Side-chain swaps in a minibinder for a ubiquitin-like protein

The starting design is a 77-residue minibinder that lays its first two helices, and the loop between them, against the strands and loops of a vertebrate ubiquitin-like protein.

Target: MTGNIPVDMINLRLILVSGKTKEFLFSPNDSAADIAKHVYDNWPMDWEEEQVSSPNIVRLIYQGRFLHGNVTLGVLKLPLGKTTVMHLVARETLPEPNSQGQRNREKTGESNCCVIL

Starting design: SLALEEAKSLANLTIRNPEEFRIMIRNMARAMLRMRLSRRVKRLLRRIYRAAERGDVRAMRRTARRLLRVAEREMNQ

The two are predicted to dock like this:
């Protein structure tokens, strides 16, 4: 997979919050939702500590923005045959974030509206 | 290089979503200090880490904008 990128594919380098990375090949017709499901179904062995409970909580960030699930790589005009960097994050099922700005973070458990991958 | 693309990606996340992703940005900036990056870029990553740690959104954004410019310049060298 690495080394030769097919001229009609896009190589995504996905970065977790932990700093771990993995590259996956996709076509321009793949949507963000397709990518999330593919990564979930092919979760790397060295990402075991970051494993998530379902594909529905896997989200992609490109250029600082979440990708809506129906956005395809082709709409983003990513260069074919080349590597593009995105962040991969997950939102576990959590209590809703403190609406008053974190004064109550120590209720139970804590924290966490934050996504850690 | 890919390392500079990763720095640009973190900078963009920080500019657009510093409050929502403060902890993630802090952790990513720390992780990137282990990469092969210039002294200038690493100094900016440390500043982002410290600003995120203390919740200083203005400093996060200001530093991220500088990081984006520095990374762009180094990519063009």

Helix 1 runs from the target's Arg13 and Thr83, past Val85 and His87, to its loop at Gln63 to Arg65. The binder's loop meets target Ile61 and Phe66, and helix 2 covers target Val17 and Val89. All structures and binding effects here are model predictions, and experiments might show otherwise. Each design is made from, and compared with, the best one so far, called the parent. Swaps are always in the binder.

1. Phe21, in the binder's loop, rests against target Ile61 and Phe66. What does F21L do? Result: It is predicted to diminish binding. Leu21 finds no steady contact and the binder shifts, losing a salt bridge to target Arg13 and a hydrogen bond to target His87. Leucine probably lacks the reach and flat face that suit this hydrophobic patch.

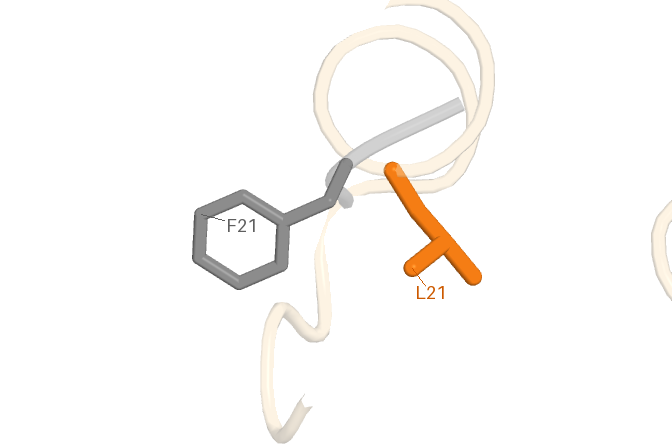
F21L, with the old binder laid onto the new pose, the old side chain gray and the new one orange; target residues, blue in other close-ups, are too distant to be drawn. In every panel, a dashed line is a polar contact in that particular model; the text follows the consensus of the predictions, so the two can differ.

2. Loop residue Asn17 hydrogen-bonds to the backbone of target Gly64, and Asn27 in helix 2 touches target Val17. What follows from N17W with N27V? Result: The pair is computed to be about neutral, and the parent stays. Trp17 keeps the bond and reaches target Pro95, while Val27 remains on target Val17. The pose shifts and binder Arg16 loses contacts, so gains and losses may cancel.

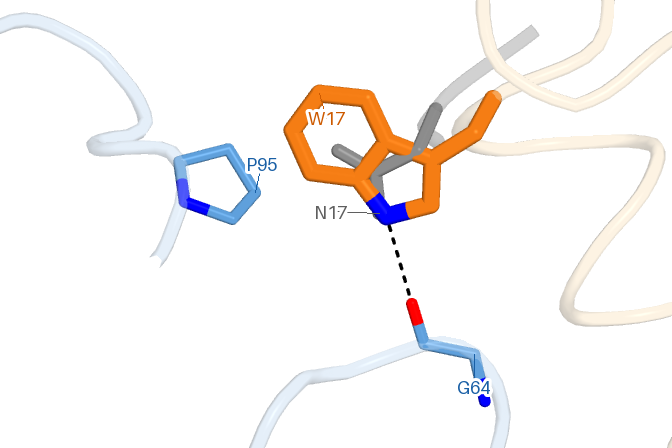
N17W with target Gly64 and Pro95.

3. Met24 in helix 2 lies against target Val17 and Val89. How does M24V fare? Result: It underperforms badly in silico, and the binder can no longer be placed reliably. A short, branched valine may fail to span the distance that methionine covers.

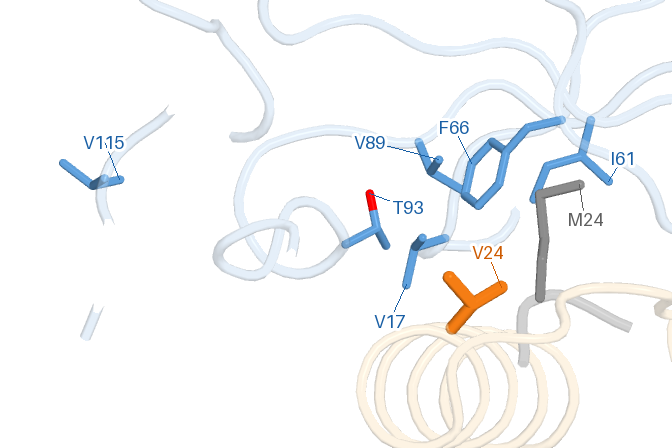
M24V with target Val17, Ile61, Phe66 and Val89.

4. Asn12 in helix 1 touches target Gln63. What happens with N12G? Result: The swap is computed to be strongly unfavorable, leaving the binding arrangement uncertain. Glycine offers no side chain for contact and tends to loosen helices, and either effect could matter.

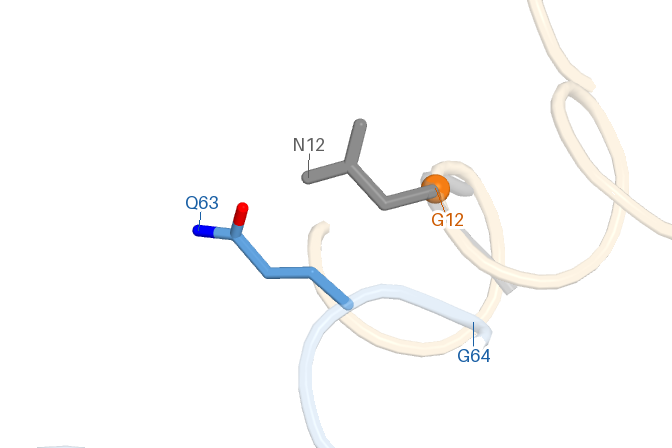
N12G with target Gln63 and Gly64.

5. Glu6 in helix 1 forms a salt bridge with target Arg13 and leans on target Ile15 and Val85. What comes of E6W? Result: It is predicted to diminish binding sharply, and no dependable pose emerges. Tryptophan removes the charge pairing, and its bulk may also be hard to accommodate.

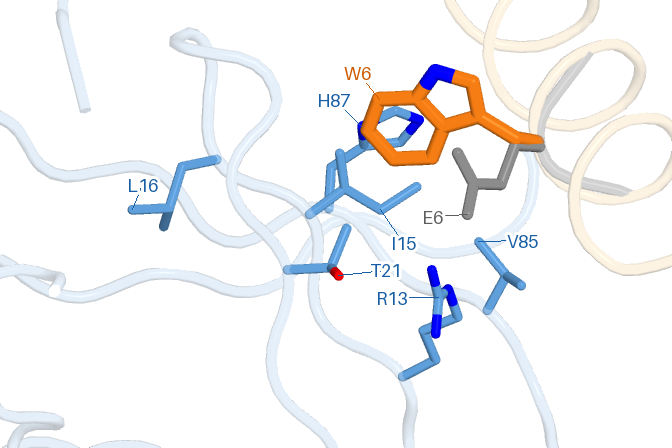
E6W laid onto the earlier design's pose, with target Arg13, Ile15, Val85 and His87.

6. Consider again Asn12, beside target Gln63. What does N12F do? Result: It outperforms the parent by a wide margin in silico and is carried forward. Phe12 still touches target Gln63, while binder Ser9 now rests on target Val85 and binder Met28 trades target Val17 for Ile15. The ring plausibly gives the glutamine a broader surface to lie against, and phenylalanine also suits a helix better than asparagine does.

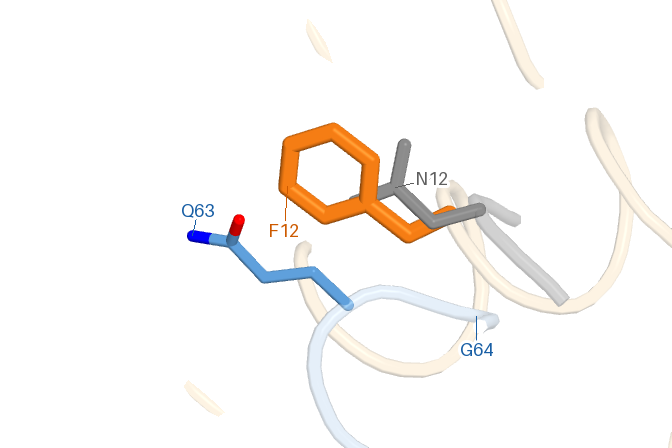
N12F with target Gln63 and Gly64.

7. Loop residue Glu20 only grazes target Phe66. What is the effect of removing its charge with E20Q? Result: The swap is predicted to boost binding, and this design becomes the parent. Gln20 makes just glancing contact with target Phe66, Arg91 and Cys114, so the contacts do not explain the gain.

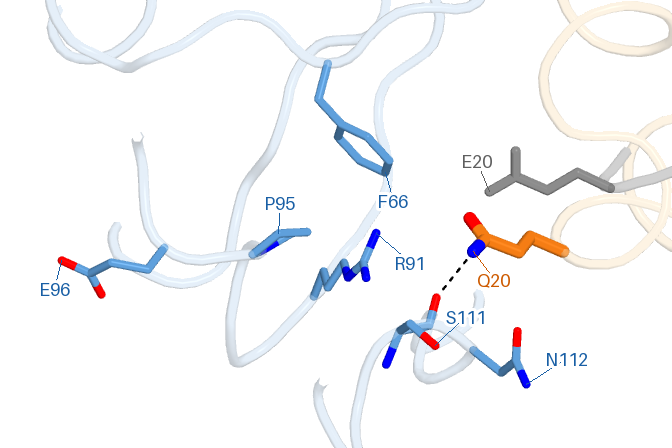
E20Q with target Phe66, Arg91, Pro95 and Glu96.

8. Met24 now sits against target Val17, His87 and Val89. How does M24I compare? Result: It is computed to be highly unfavorable. Ile24 keeps target Val17 and picks up Cys114, but gives up His87 and Val89. As with valine, branching near the backbone probably costs the reach needed to meet that strand.

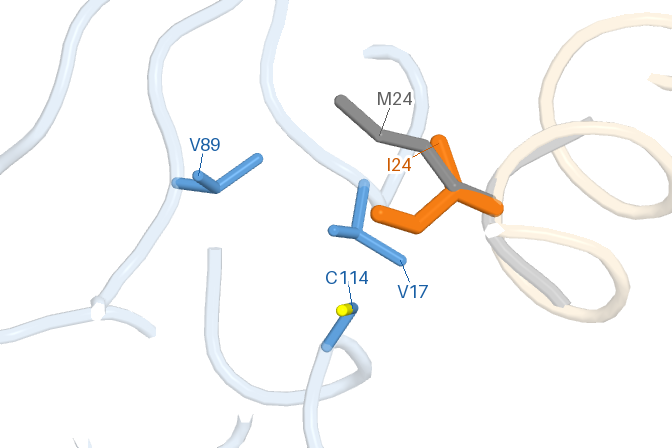
M24I, the old binder laid onto the new pose, with target Val17, Val89 and Cys114.

9. Leu2, at the start of helix 1, contacts target Arg13 and Thr83. What about L2M? Result: The design underperforms in silico. Met2 has the same partners, while binder Leu13 exchanges target His87 for Gly64. The contacts offer little explanation, though a more flexible side chain may fit less snugly here.

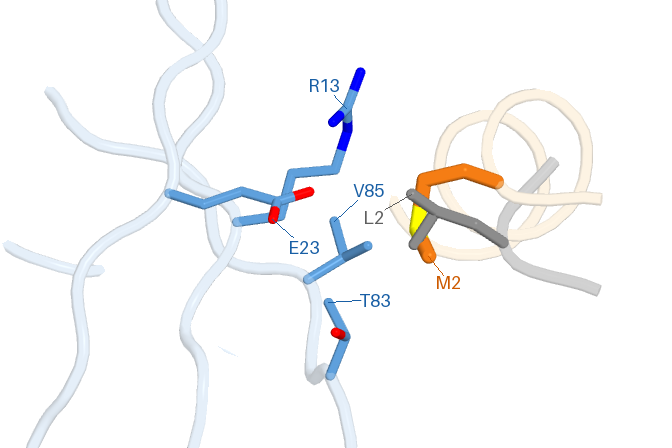
L2M with target Arg13, Glu23, Thr83 and Val85.

10. Suppose the same Leu2, next to target Arg13 and Thr83, becomes an acid. How does L2D fare? Result: It is predicted to diminish binding greatly. Asp2 forms a salt bridge with target Arg13, but loses Thr83 and sits near the target's negatively charged Glu23. Repulsion and lost hydrophobic contact likely outweigh the new charge pair.

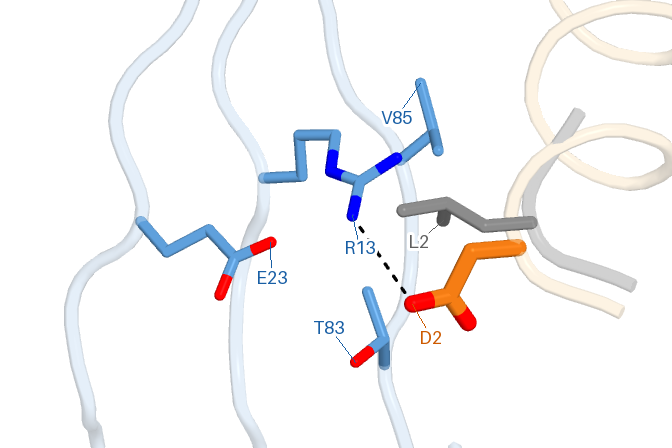
L2D with target Arg13, Glu23, Thr83 and Val85.

11. Arg16 in helix 1 hydrogen-bonds to the backbone of target Gln63 and lies along target Gly64 and Arg65, close to the latter's positive charge. What does R16Y bring? Result: The swap is computed to be strongly unfavorable. Tyr16 retains the contact with Gly64 and Arg65 but not the hydrogen bond, and some contacts elsewhere lapse. That bond seems to be worth more than relief from the like charge.

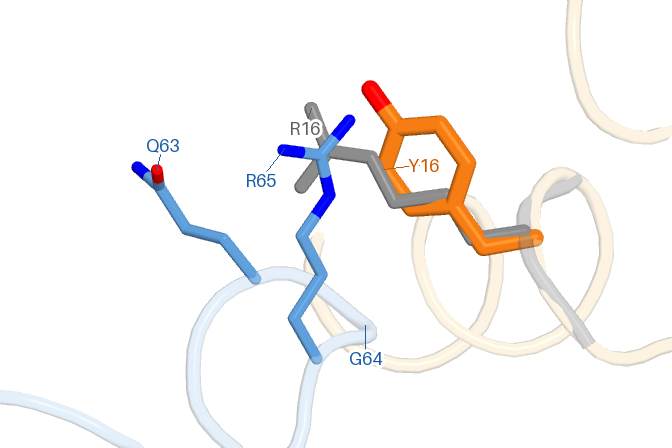
R16Y, the old binder laid onto the new pose, with target Gln63, Gly64 and Arg65.

12. Glu5 in helix 1 just brushes target Val85. What happens with E5Y? Result: It underperforms heavily in silico. Tyr5 only skims target Thr83 and Val85, binder Leu13 loses target His87, and binder Met28 regains target Val17. These modest changes do not account for so large a drop.

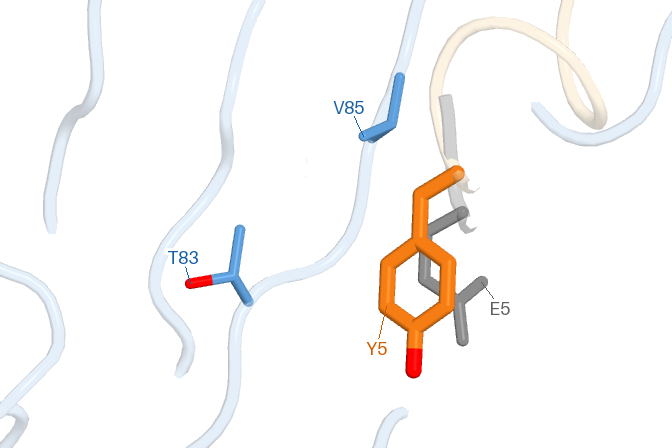
E5Y with target Thr83 and Val85.

13. In helix 1, Ser9 touches target Val85 and hydrogen-bonds to target His87, while Phe12 meets target Gln63. What do S9N and F12T do together? Result: They are predicted to diminish binding severely, and the binder's placement becomes uncertain. Asparagine may crowd the serine's site, and threonine lacks the ring's broad surface, but the two effects cannot be separated.

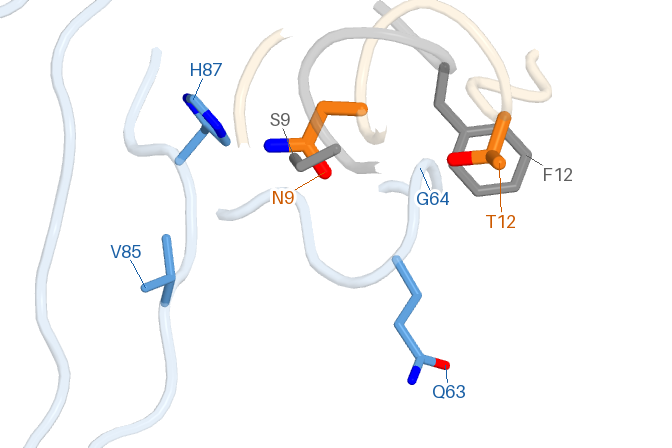
S9N and F12T with target Gln63, Gly64, Val85 and His87.

14. Return to Phe21, against target Ile61 and Phe66. How does the larger ring of F21W fare? Result: It is computed to be very unfavorable. Trp21 keeps both partners, yet binder Leu13 and Met24 lose target His87, and binder Glu6 no longer nestles against target Arg13. The extra bulk may disturb the seating of both helices.

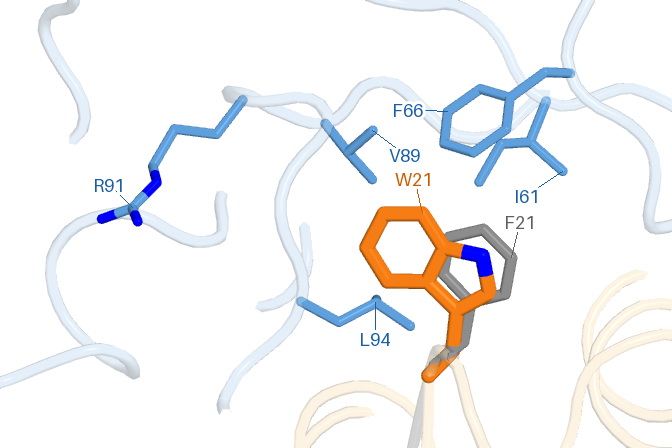
F21W, the old binder laid onto the new pose, with target Ile61, Phe66, Val89 and Arg91.

15. In this parent, Asn27 hydrogen-bonds to the backbone of target Val17. What follows from N27I? Result: The design underperforms by a long way in silico. Ile27 touches Val17 without the bond, binder Asn17 loses its bond to target Gly64, and binder Phe21 leaves target Ile61. The polar contact may matter in this setting. Valine was tolerated here in design 2, but alongside another swap and in a parent that lacked this bond.

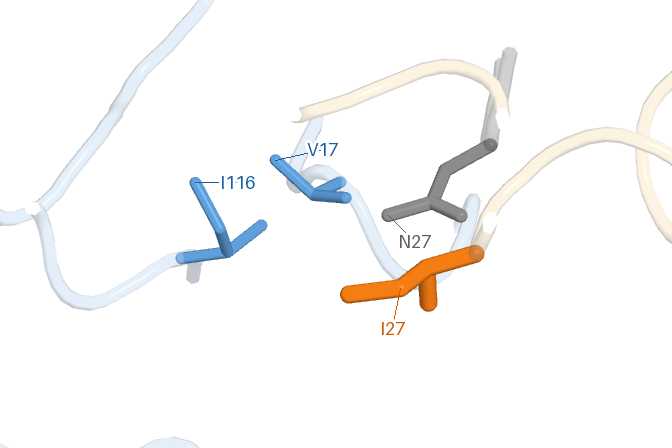
N27I, the old binder laid onto the new pose, with target Val17 and Ile116.

16. Glu6 still pairs with target Arg13 and touches target Ile15 and Val85. What does E6L do? Result: It is predicted to diminish binding steeply. Leu6 holds only Ile15, and the pose shifts. Since leucine and tryptophan both fare poorly despite their different sizes, the missing salt bridge is the likely common cause.

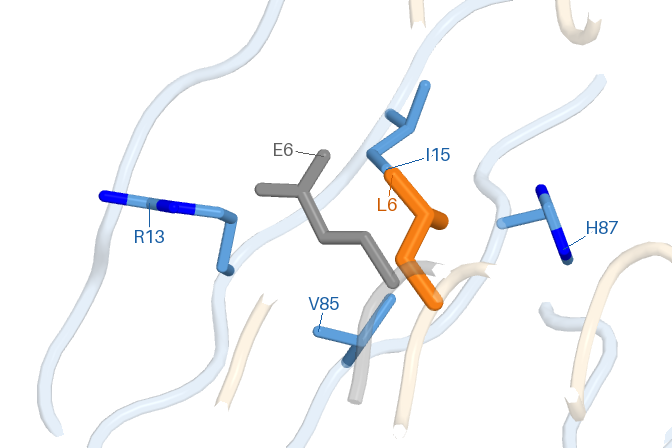
E6L with target Arg13, Ile15, Val85 and His87.

17. Met24 spans target Val17, His87 and Val89. What about M24L, which branches farther from the backbone than isoleucine? Result: It is computed to be strongly unfavorable. Leu24 reaches Val17 and His87 but misses Val89. Taken with valine and isoleucine, this suggests that the site needs methionine's long, unbranched shape as well as its hydrophobicity.

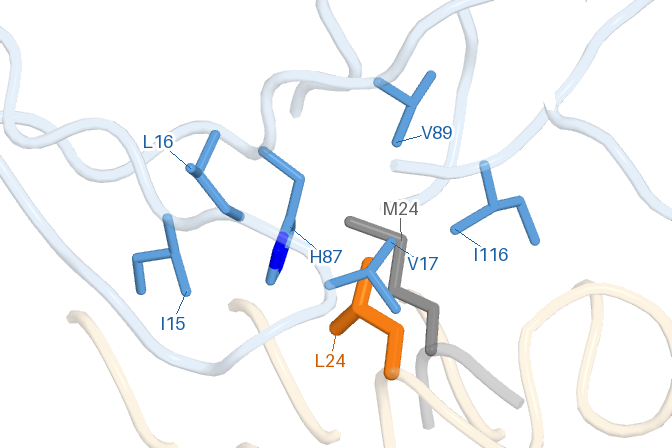
M24L with target Ile15, Leu16, Val17, His87 and Val89.

18. Gln20 lightly brushes target Phe66, Arg91 and Cys114, and Met28 in helix 2 rests on target Ile15 and His87. What comes of Q20E with M28V? Result: The pair is predicted to boost binding and is kept. The restored Glu20 forms a salt bridge with target Arg91, Val28 retains only Ile15, and binder Phe21 gains target Val89. The smaller valine may let the binder settle so that the charge pair can form, though this comparison alone cannot divide the credit.

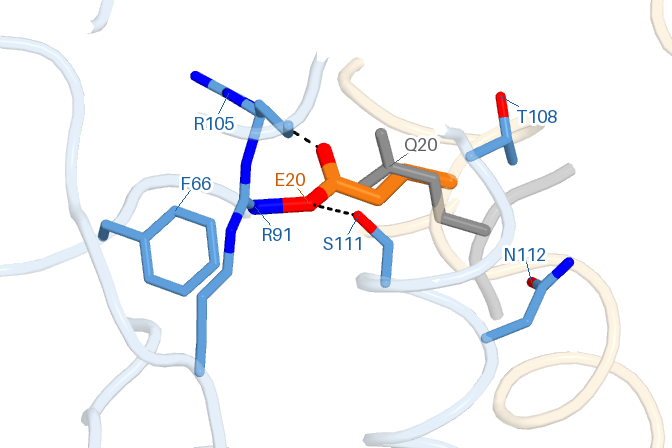
Q20E with target Phe66, Arg91 and Arg105.

Design 18 is the best overall, far outperforming the start in silico with a confidently predicted interface. With position 20 back to glutamate, its net swaps are N12F and M28V.

Final design: SLALEEAKSLAFLTIRNPEEFRIMIRNVARAMLRMRLSRRVKRLLRRIYRAAERGDVRAMRRTARRLLRVAEREMNQ

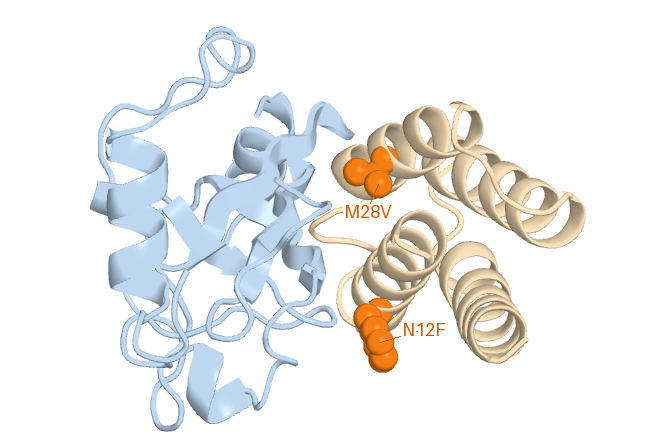
The final complex, with the target pale blue, the binder pale orange and the side chains that differ from the start as orange spheres.

What, then, does this target want? Along helix 1, the predictions favor leucine at position 2 against target Arg13 and Thr83, and glutamate at 6 to pair with that arginine. They favor phenylalanine at 12 over target Gln63, and arginine at 16 to bond with that residue's backbone. The best design also keeps Ser9 bonded to target His87, and Leu13 against target Ile61 and His87.

In the loop and helix 2, they favor phenylalanine at 21 for target Ile61, Phe66 and Val89, and an unbranched methionine at 24 to stretch from target Leu16 and Val17 to His87 and Val89. Around these, the best design has Asn17 and Asn27 bonded to the target's backbone, Glu20 paired with target Arg91, and a compact Val28 on target Ile15.

The predictions argue against branched side chains at binder position 24, a smaller or larger one at 21, hydrophobic ones at 6, glycine at 12, tyrosine at 5, and aspartate at 2 near target Glu23. They also caution against trading the backbone hydrogen bonds made by positions 16 and 27 for hydrophobic contact.